Designing a minibinder against Escherichia coli YrdB

The target was the uncharacterized protein YrdB from Escherichia coli.

Target sequence: MNQAIQFPDREEWDENKKCVCFPALVNGMQLTCAISGESLAYRFTGDTPEQWLASFRQHRWDLEEEAENLIQEQSEDDQGWVWLP

Starting binder sequence: SREEFERILERQAAQVRRSVAGMSVEEARAFIAFRLDQFIRRLRELATPGEREDARAIEERARLIFGAIREAVDRRQ

Here is the predicted structure of the unmutated complex.
Amino acid sequence: MNQAIQFPDREEWDENKKCVCFPALVNGMQLTCAISGESLAYRFTGDTPEQWLASFRQHRWDLEEEAENLIQEQSEDDQGWVWLP
Amino acid sequence: SREEFERILERQAAQVRRSVAGMSVEEARAFIAFRLDQFIRRLRELATPGEREDARAIEERARLIFGAIREAVDRRQ
Repeated sequence: MNQAIQFPDREEWDENKKCVCFPALVNGMQLTCAISGESLAYRFTGDTPEQWLASFRQHRWDLEEEAENLIQEQSEDDQGWVWLP
Repeated sequence: SREEFERILERQAAQVRRSVAGMSVEEARAFIAFRLDQFIRRLRELATPGEREDARAIEERARLIFGAIREAVDRRQ
């Protein structure tokens, strides 16, 4: 698969969806990737959005690789979001 | 840790090699430069004070590896 996928150095907590969101640029088009605070807590511990953002930053290479794999599998939801488990 | 950074570097380089295979030479050059710069910035952010020497070694290795990818791209012309 020869998609050019890039991940900017941006991430934020989405209070409504209870997740860390981060963009992916796929052949110049933006997709939203997300991982819930609950999933981050399970993988890396942490009790607050601030701690979950820190966990995302510490593990961003691995999380972005997972997101890349899901994008290549075309695993977007109905709104075009890619959810890491 | 140094082992983790090395593993990450190897995976990042492999991703870059795959991505540039479908790009023009000019697109590939820009992509390689962007990805190297991003790798070094992120490495510097993540390295603890005790990891600084290892991080500098990984930076040097990254420059060599990404440079070799750039040279391979240049030879396609």

All structures and outcomes described here were predicted by computation and judged at the binding interface, and none was measured.

The first step made the substitutions F34→Y and L46→M in the starting design, which served as the baseline. The ranking hardly moved, and neither was kept. Both positions lay in the binder's second helix, where Y34 rested against target Q6 as F34 had, and M46 took over the contacts of L46 with target Q58 and W61. Binder M23 also settled against target A4. Exchanging one aromatic ring for another, and one nonpolar chain for another, apparently preserved the fit.

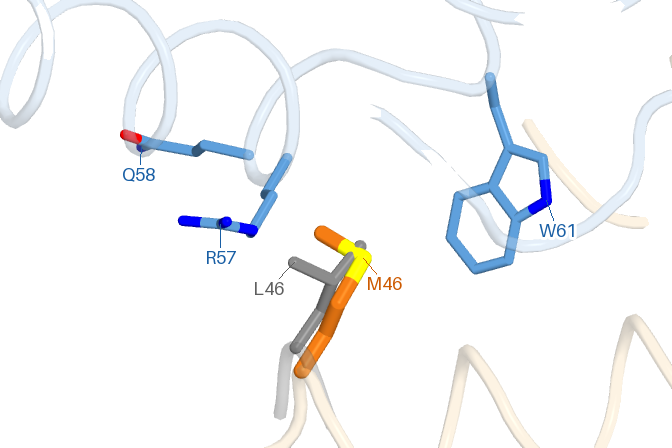
Binder L46→M near target R57, Q58 and W61, with the old side chain in gray, the new one in orange and target residues in blue. These views use one predicted model apiece and draw its polar contacts as dashes; only those that persist from model to model count as bonds in the text.

The next step combined L43→M and L46→H in the same helix, and the design ranked lower. M43 lay more fully against target W61 than L43 had. H46 stayed beside target Q58 and formed a hydrogen bond to the backbone of target R57, but it gave up W61, as did binder F39. New contacts elsewhere, including a salt bridge from binder R11 to target D62, did not compensate. Disturbed packing around the large W61 ring was a plausible cause, and the pair was discarded.

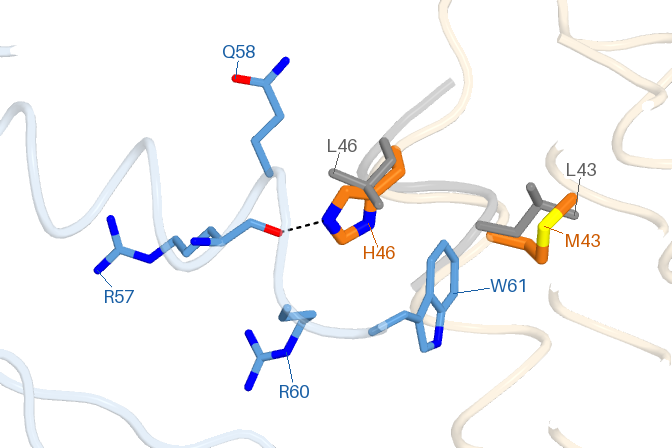
Binder L46→H and L43→M, shown with target R57, Q58, R60 and W61.

With Q12→Y in the first helix and L43→W in the second, predicted binding was far weaker. Binder Q12 had lain against target W61, while L43 had only grazed it. The variant could not be placed reliably on the target, so its contacts were unknown. The larger aromatic side chains may have crowded the space around W61. The starting design remained the baseline.

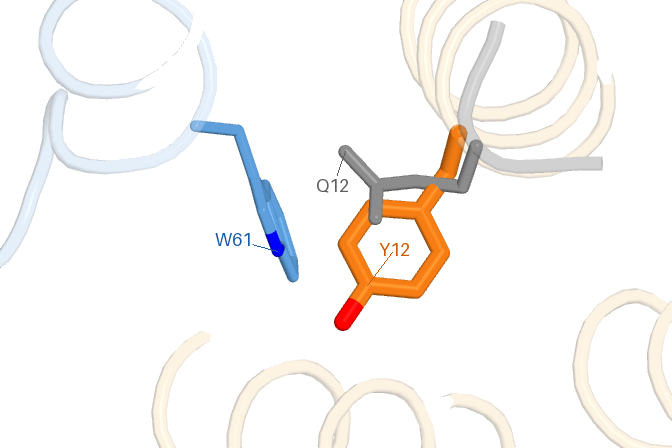
Binder Q12→Y beside target W61.

The fourth step introduced Q15→R in the first helix and M23→L in the following loop. This design ranked higher and became the baseline. Where Q15 had scarcely reached target E68, the longer, positively charged R15 formed a salt bridge with it and lay along target E65. L23 made fuller contact with target A4 than M23 had, and binder S19 and F31 closed in on the same residue. Both charge pairing and the enclosure of a small methyl group could have helped, although this step did not separate them.

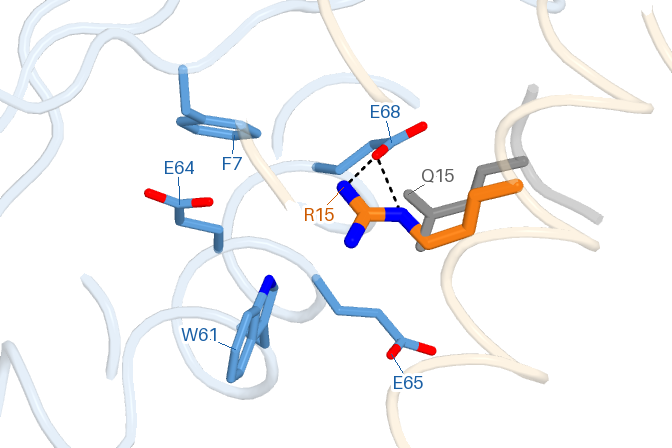
Binder Q15→R among target F7, W61, E64, E65 and E68.

Pairing I8→V in the first helix with R35→H in the second left predicted binding about the same. The shorter V8 still reached target W61. H35 formed a hydrogen bond to the backbone of target I5, which R35 had only brushed, and leaned on target Q6. Elsewhere, binder F5 gained contact with W61 while binder Q12 lost it, among other shifts. The gains and losses seemed to balance, and the baseline was retained.

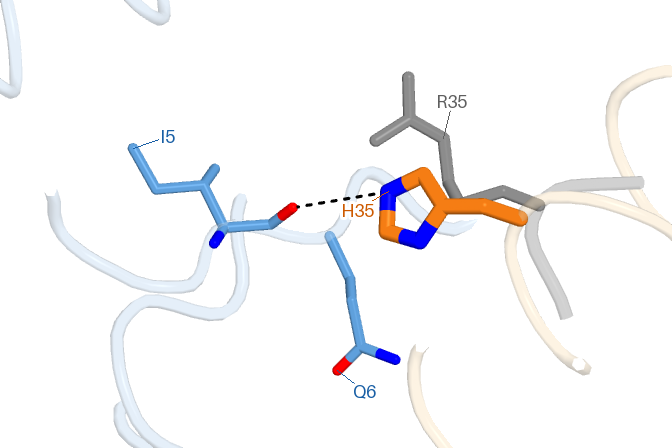
Binder R35→H next to target I5 and Q6.

The substitutions R61→L and L64→A, in the binder's third helix, gave a design that ranked level with the baseline. Neither position had a lasting contact with the target before or after. Contacts shifted elsewhere, with binder Q12 gaining a hydrogen bond to target E65 and binder R7 losing a salt bridge to target D62, to no evident net effect. Neither substitution was carried forward.

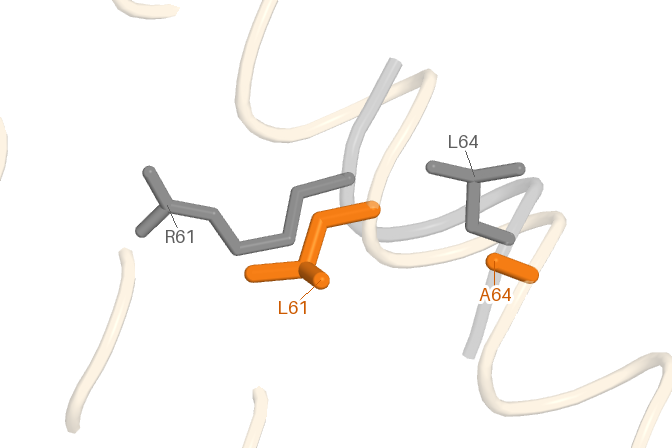
Binder R61→L and L64→A, with no target residue near enough to show.

In the seventh step, R11→W in the first helix accompanied L43→M, and the design ranked far lower. No dependable bound arrangement emerged, and the pair was dropped. Binder R11 had formed a salt bridge with target E65, which a bulky, uncharged tryptophan could not reproduce. That loss was a reasonable suspect, but L43→M, at the edge of target W61, had also appeared in the lower-ranked design of the second step and may have contributed.

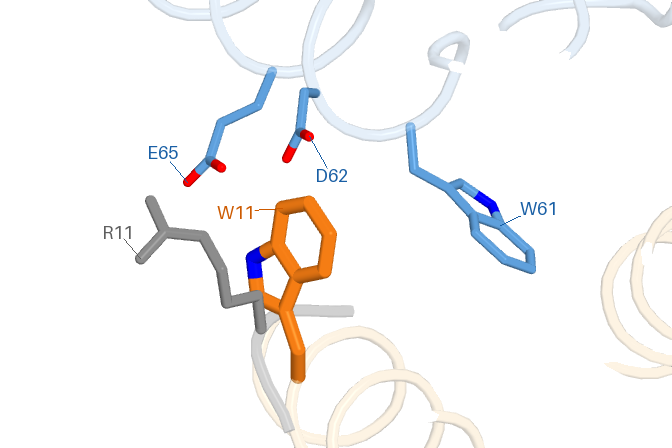
Binder R11→W with target W61, D62 and E65.

Combining L23→M, a return to the starting residue, with F34→Y produced what was expected to be a weaker binder. M23 still met target A4, but binder S19 and F31 no longer did, and S19 instead formed a hydrogen bond to the backbone of target Q3. Y34 only skimmed target Q6, F7 and P8, whereas F34 had rested on Q6. Since F34→Y had been tolerated in the first step, loosening around A4 seemed the likelier explanation. The baseline kept L23 and F34.

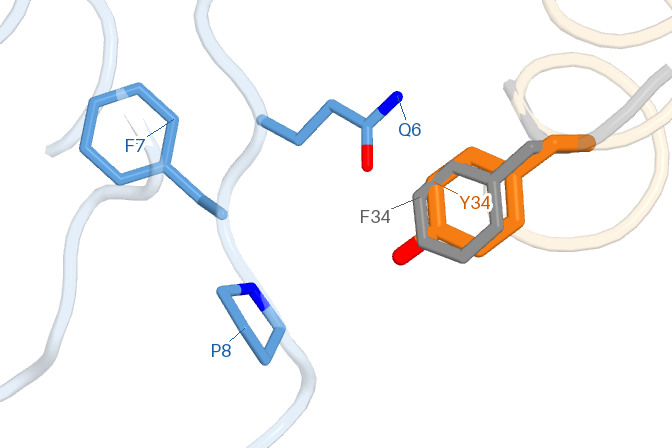
Binder F34→Y alongside target Q6, F7 and P8.

The ninth step made F34→A and E59→A, and predicted binding was slightly stronger. Both entered the baseline. Removing the ring left binder position 34 with only a glancing contact to target Q6, and position 59, in the third helix, had no steady partner on the target in either form. The contacts did not explain the small gain, but they suggested that an aromatic side chain at position 34 was dispensable.

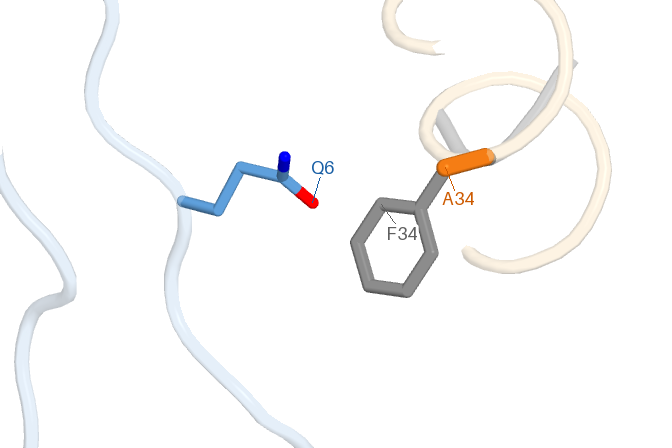
Binder F34→A beside target Q6.

Next came G50→D and I69→L, which made no appreciable difference to the ranking and were not adopted. Both lay in the binder's third helix, and neither the old nor the new side chains engaged the target consistently. Binder E4 came near the similarly charged target D62, without an apparent overall cost.

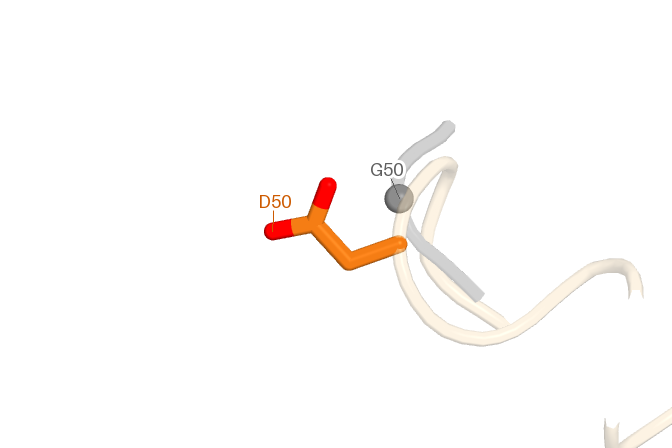
Binder G50→D, with no target residue within drawing range.

A design carrying V25→P in the second helix and A57→R in the third was expected to bind about as well as the baseline. These binder positions made no sustained target contact before or after. Binder S19 gained a backbone hydrogen bond with target N2, and binder E4 again approached target D62. Proline often disrupts a helix, but it may have been tolerated here because it sat at the helix's beginning. The baseline stayed as it was.

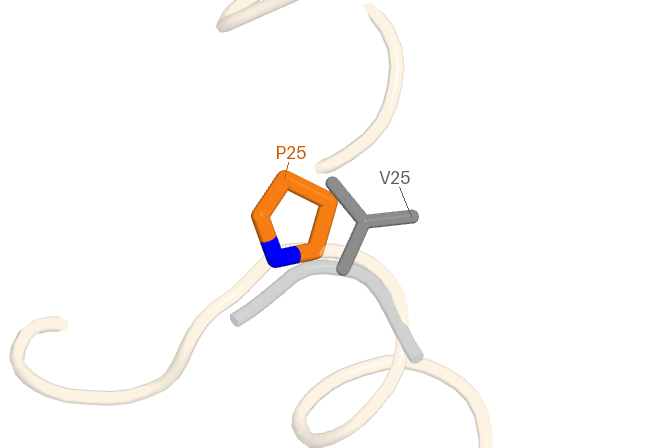
Binder V25→P, with no target residue close enough to appear.

The twelfth step joined I8→V with R15→N, and predicted binding was much weaker. V8 maintained contact with target W61, but the short, neutral N15 lost the salt bridge to target E68 and the packing along target E65. Binder Q12 also slipped off W61, and new contacts from binder R11 to target D62 and E65 did not rescue the design. Because I8→V had been tolerated in the fifth step, the loss of R15 was the more probable cause. Both substitutions were rejected.

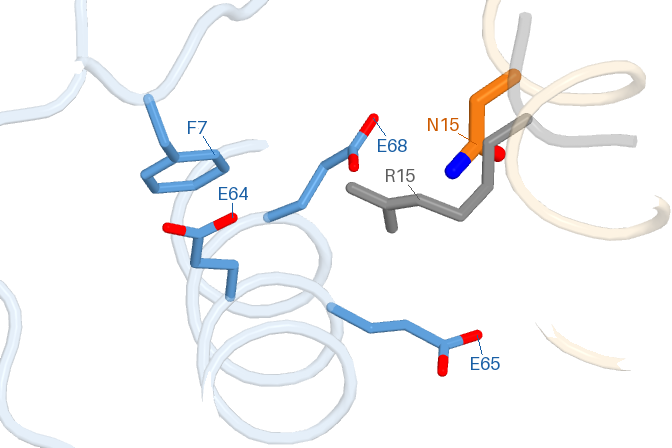
Binder R15→N, shown with target F7, E64, E65 and E68.

With Q12→L in the first helix and Q38→H in the second, the design ranked far below the baseline and was set aside. Its position on the target was too uncertain to describe. Binder Q12 had supported target W61, and binder Q38 had formed hydrogen bonds to the backbone of target F7 and to target D9. A histidine ring may have been unable to match the reach and geometry of the glutamine amide, although the change at position 12 could equally have been responsible.

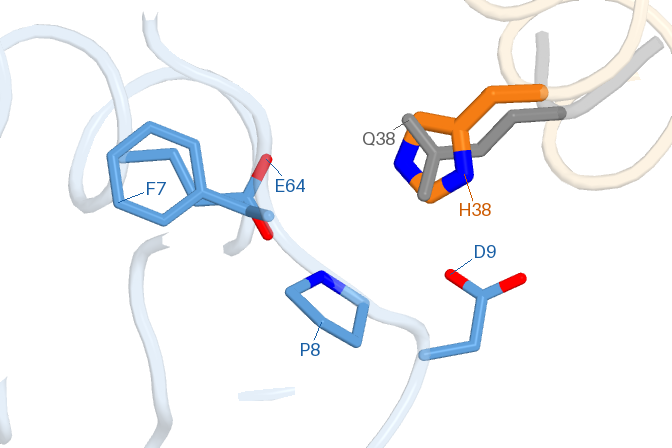
Binder Q38→H near target F7, P8, D9 and E64.

The substitutions R15→Q and L23→M restored the starting residues at both positions, and the result was expected to be a far weaker binder. Q15 made only marginal contact with target E65 and E68, with no salt bridge. M23 hardly reached target A4, binder S19 and F31 withdrew from it, and binder Q12 lost target W61. This reversal supported the value of the pair introduced in the fourth step, and R15 and L23 stayed in the baseline.

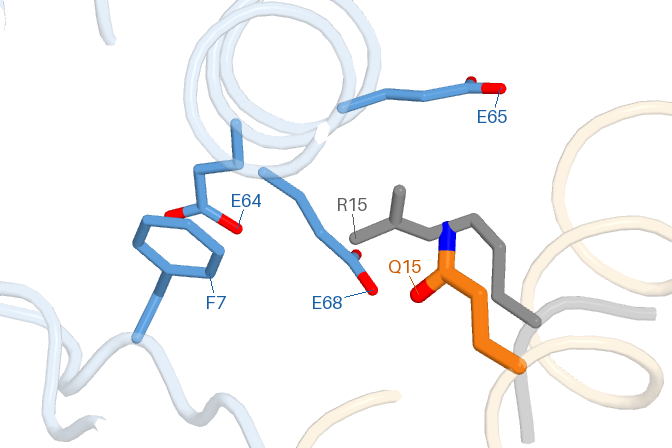
Binder R15→Q among target F7, E64, E65 and E68.

The fifteenth step placed F5→W and A21→E in the first helix. The design ranked slightly higher and became the baseline. Neither original residue had held a steady target contact, whereas W5 lightly touched target W61 and E21 just reached target N2. Binder E4 also moved near the like charge of target D62. The larger side chains may have extended the rim of the interface, but such faint contacts gave no firm explanation and singled out neither substitution.

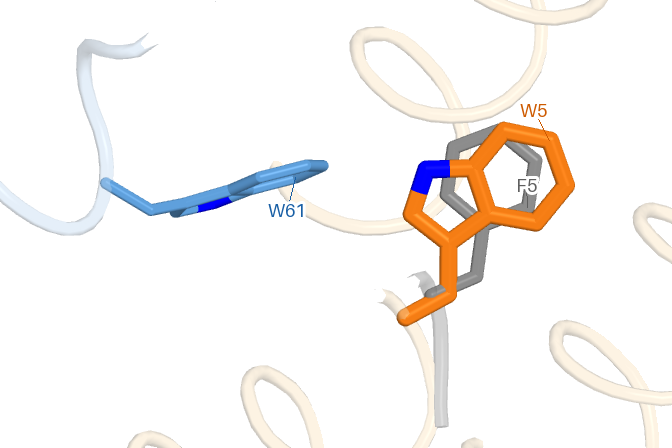
Binder F5→W next to target W61.

When F31→A and L46→Y were made together in the second helix, predicted binding was far weaker. F31 had covered target A4 and Q6, but A31 merely brushed A4, and binder S19 and L23 lost their hold on it too. Y46 exchanged the leucine's contact with target W61 for a hydrogen bond to the backbone of target R57, much as H46 had done. Binder R35 gained a salt bridge to target E68, while binder Q38 lost its hydrogen bond to target D9. Poorer packing at A4, at W61 or at both could have accounted for the decline, and neither substitution was kept.

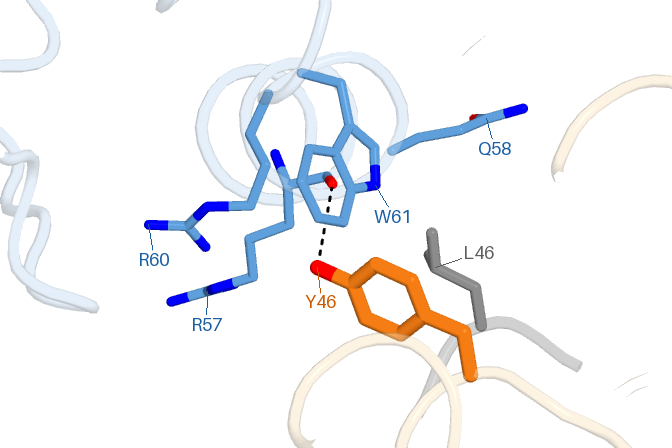
Binder L46→Y with target R57, Q58, R60 and W61.

The best design overall was therefore the one from the fifteenth step, carrying F5→W, Q15→R, A21→E, M23→L, F34→A and E59→A. It ranked far higher than the starting design, and its interface was predicted with confidence.

Final binder sequence: SREEWERILERQAARVRRSVEGLSVEEARAFIAARLDQFIRRLRELATPGEREDARAIAERARLIFGAIREAVDRRQ

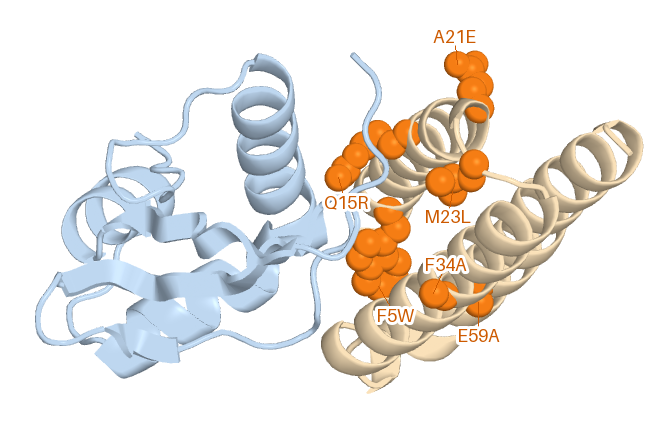
The whole final complex, with the target in pale blue, the binder in pale orange and side chains that differ from the start as orange spheres.

Taken together, the predictions favored a binder that met the acidic side chains of YrdB with long, positively charged ones. The clearest case was binder R15, which paired with target E68 and lay along E65, since both designs that replaced it with a neutral amide ranked far lower. Binder R7 and R11 formed salt bridges with target D62 and E65, respectively, while binder R41 paired with target D9 and binder R42 with both D9 and E64. Hydrogen bond donors held the target's N-terminal loop, with binder R35 reaching the backbone of I5, and binder Q38 and R42 that of F7. R7, R41 and R42 were never varied, so their importance was inferred from contacts alone.

The predictions also favored close packing around target W61 and A4. Binder I8, Q12, F39, R42 and L46 surrounded W61, and the nonpolar alternatives V8 and M46 were tolerated. Around A4, the preferred arrangement was a small S19, a branched L23 and an aromatic F31. Position 34 needed no more than alanine, and the substitutions tried in the third helix made little difference.

Because substitutions were always made in pairs, the cautions were less certain for any one position. The predictions nevertheless favored avoiding a loss of positive charge at binder positions 11 and 15, replacement of Q12 or Q38, methionine or tryptophan at 43, methionine at 23, and truncation of F31. At position 46, they favored a nonpolar side chain lying on target W61 over a polar ring that traded this contact for a backbone hydrogen bond.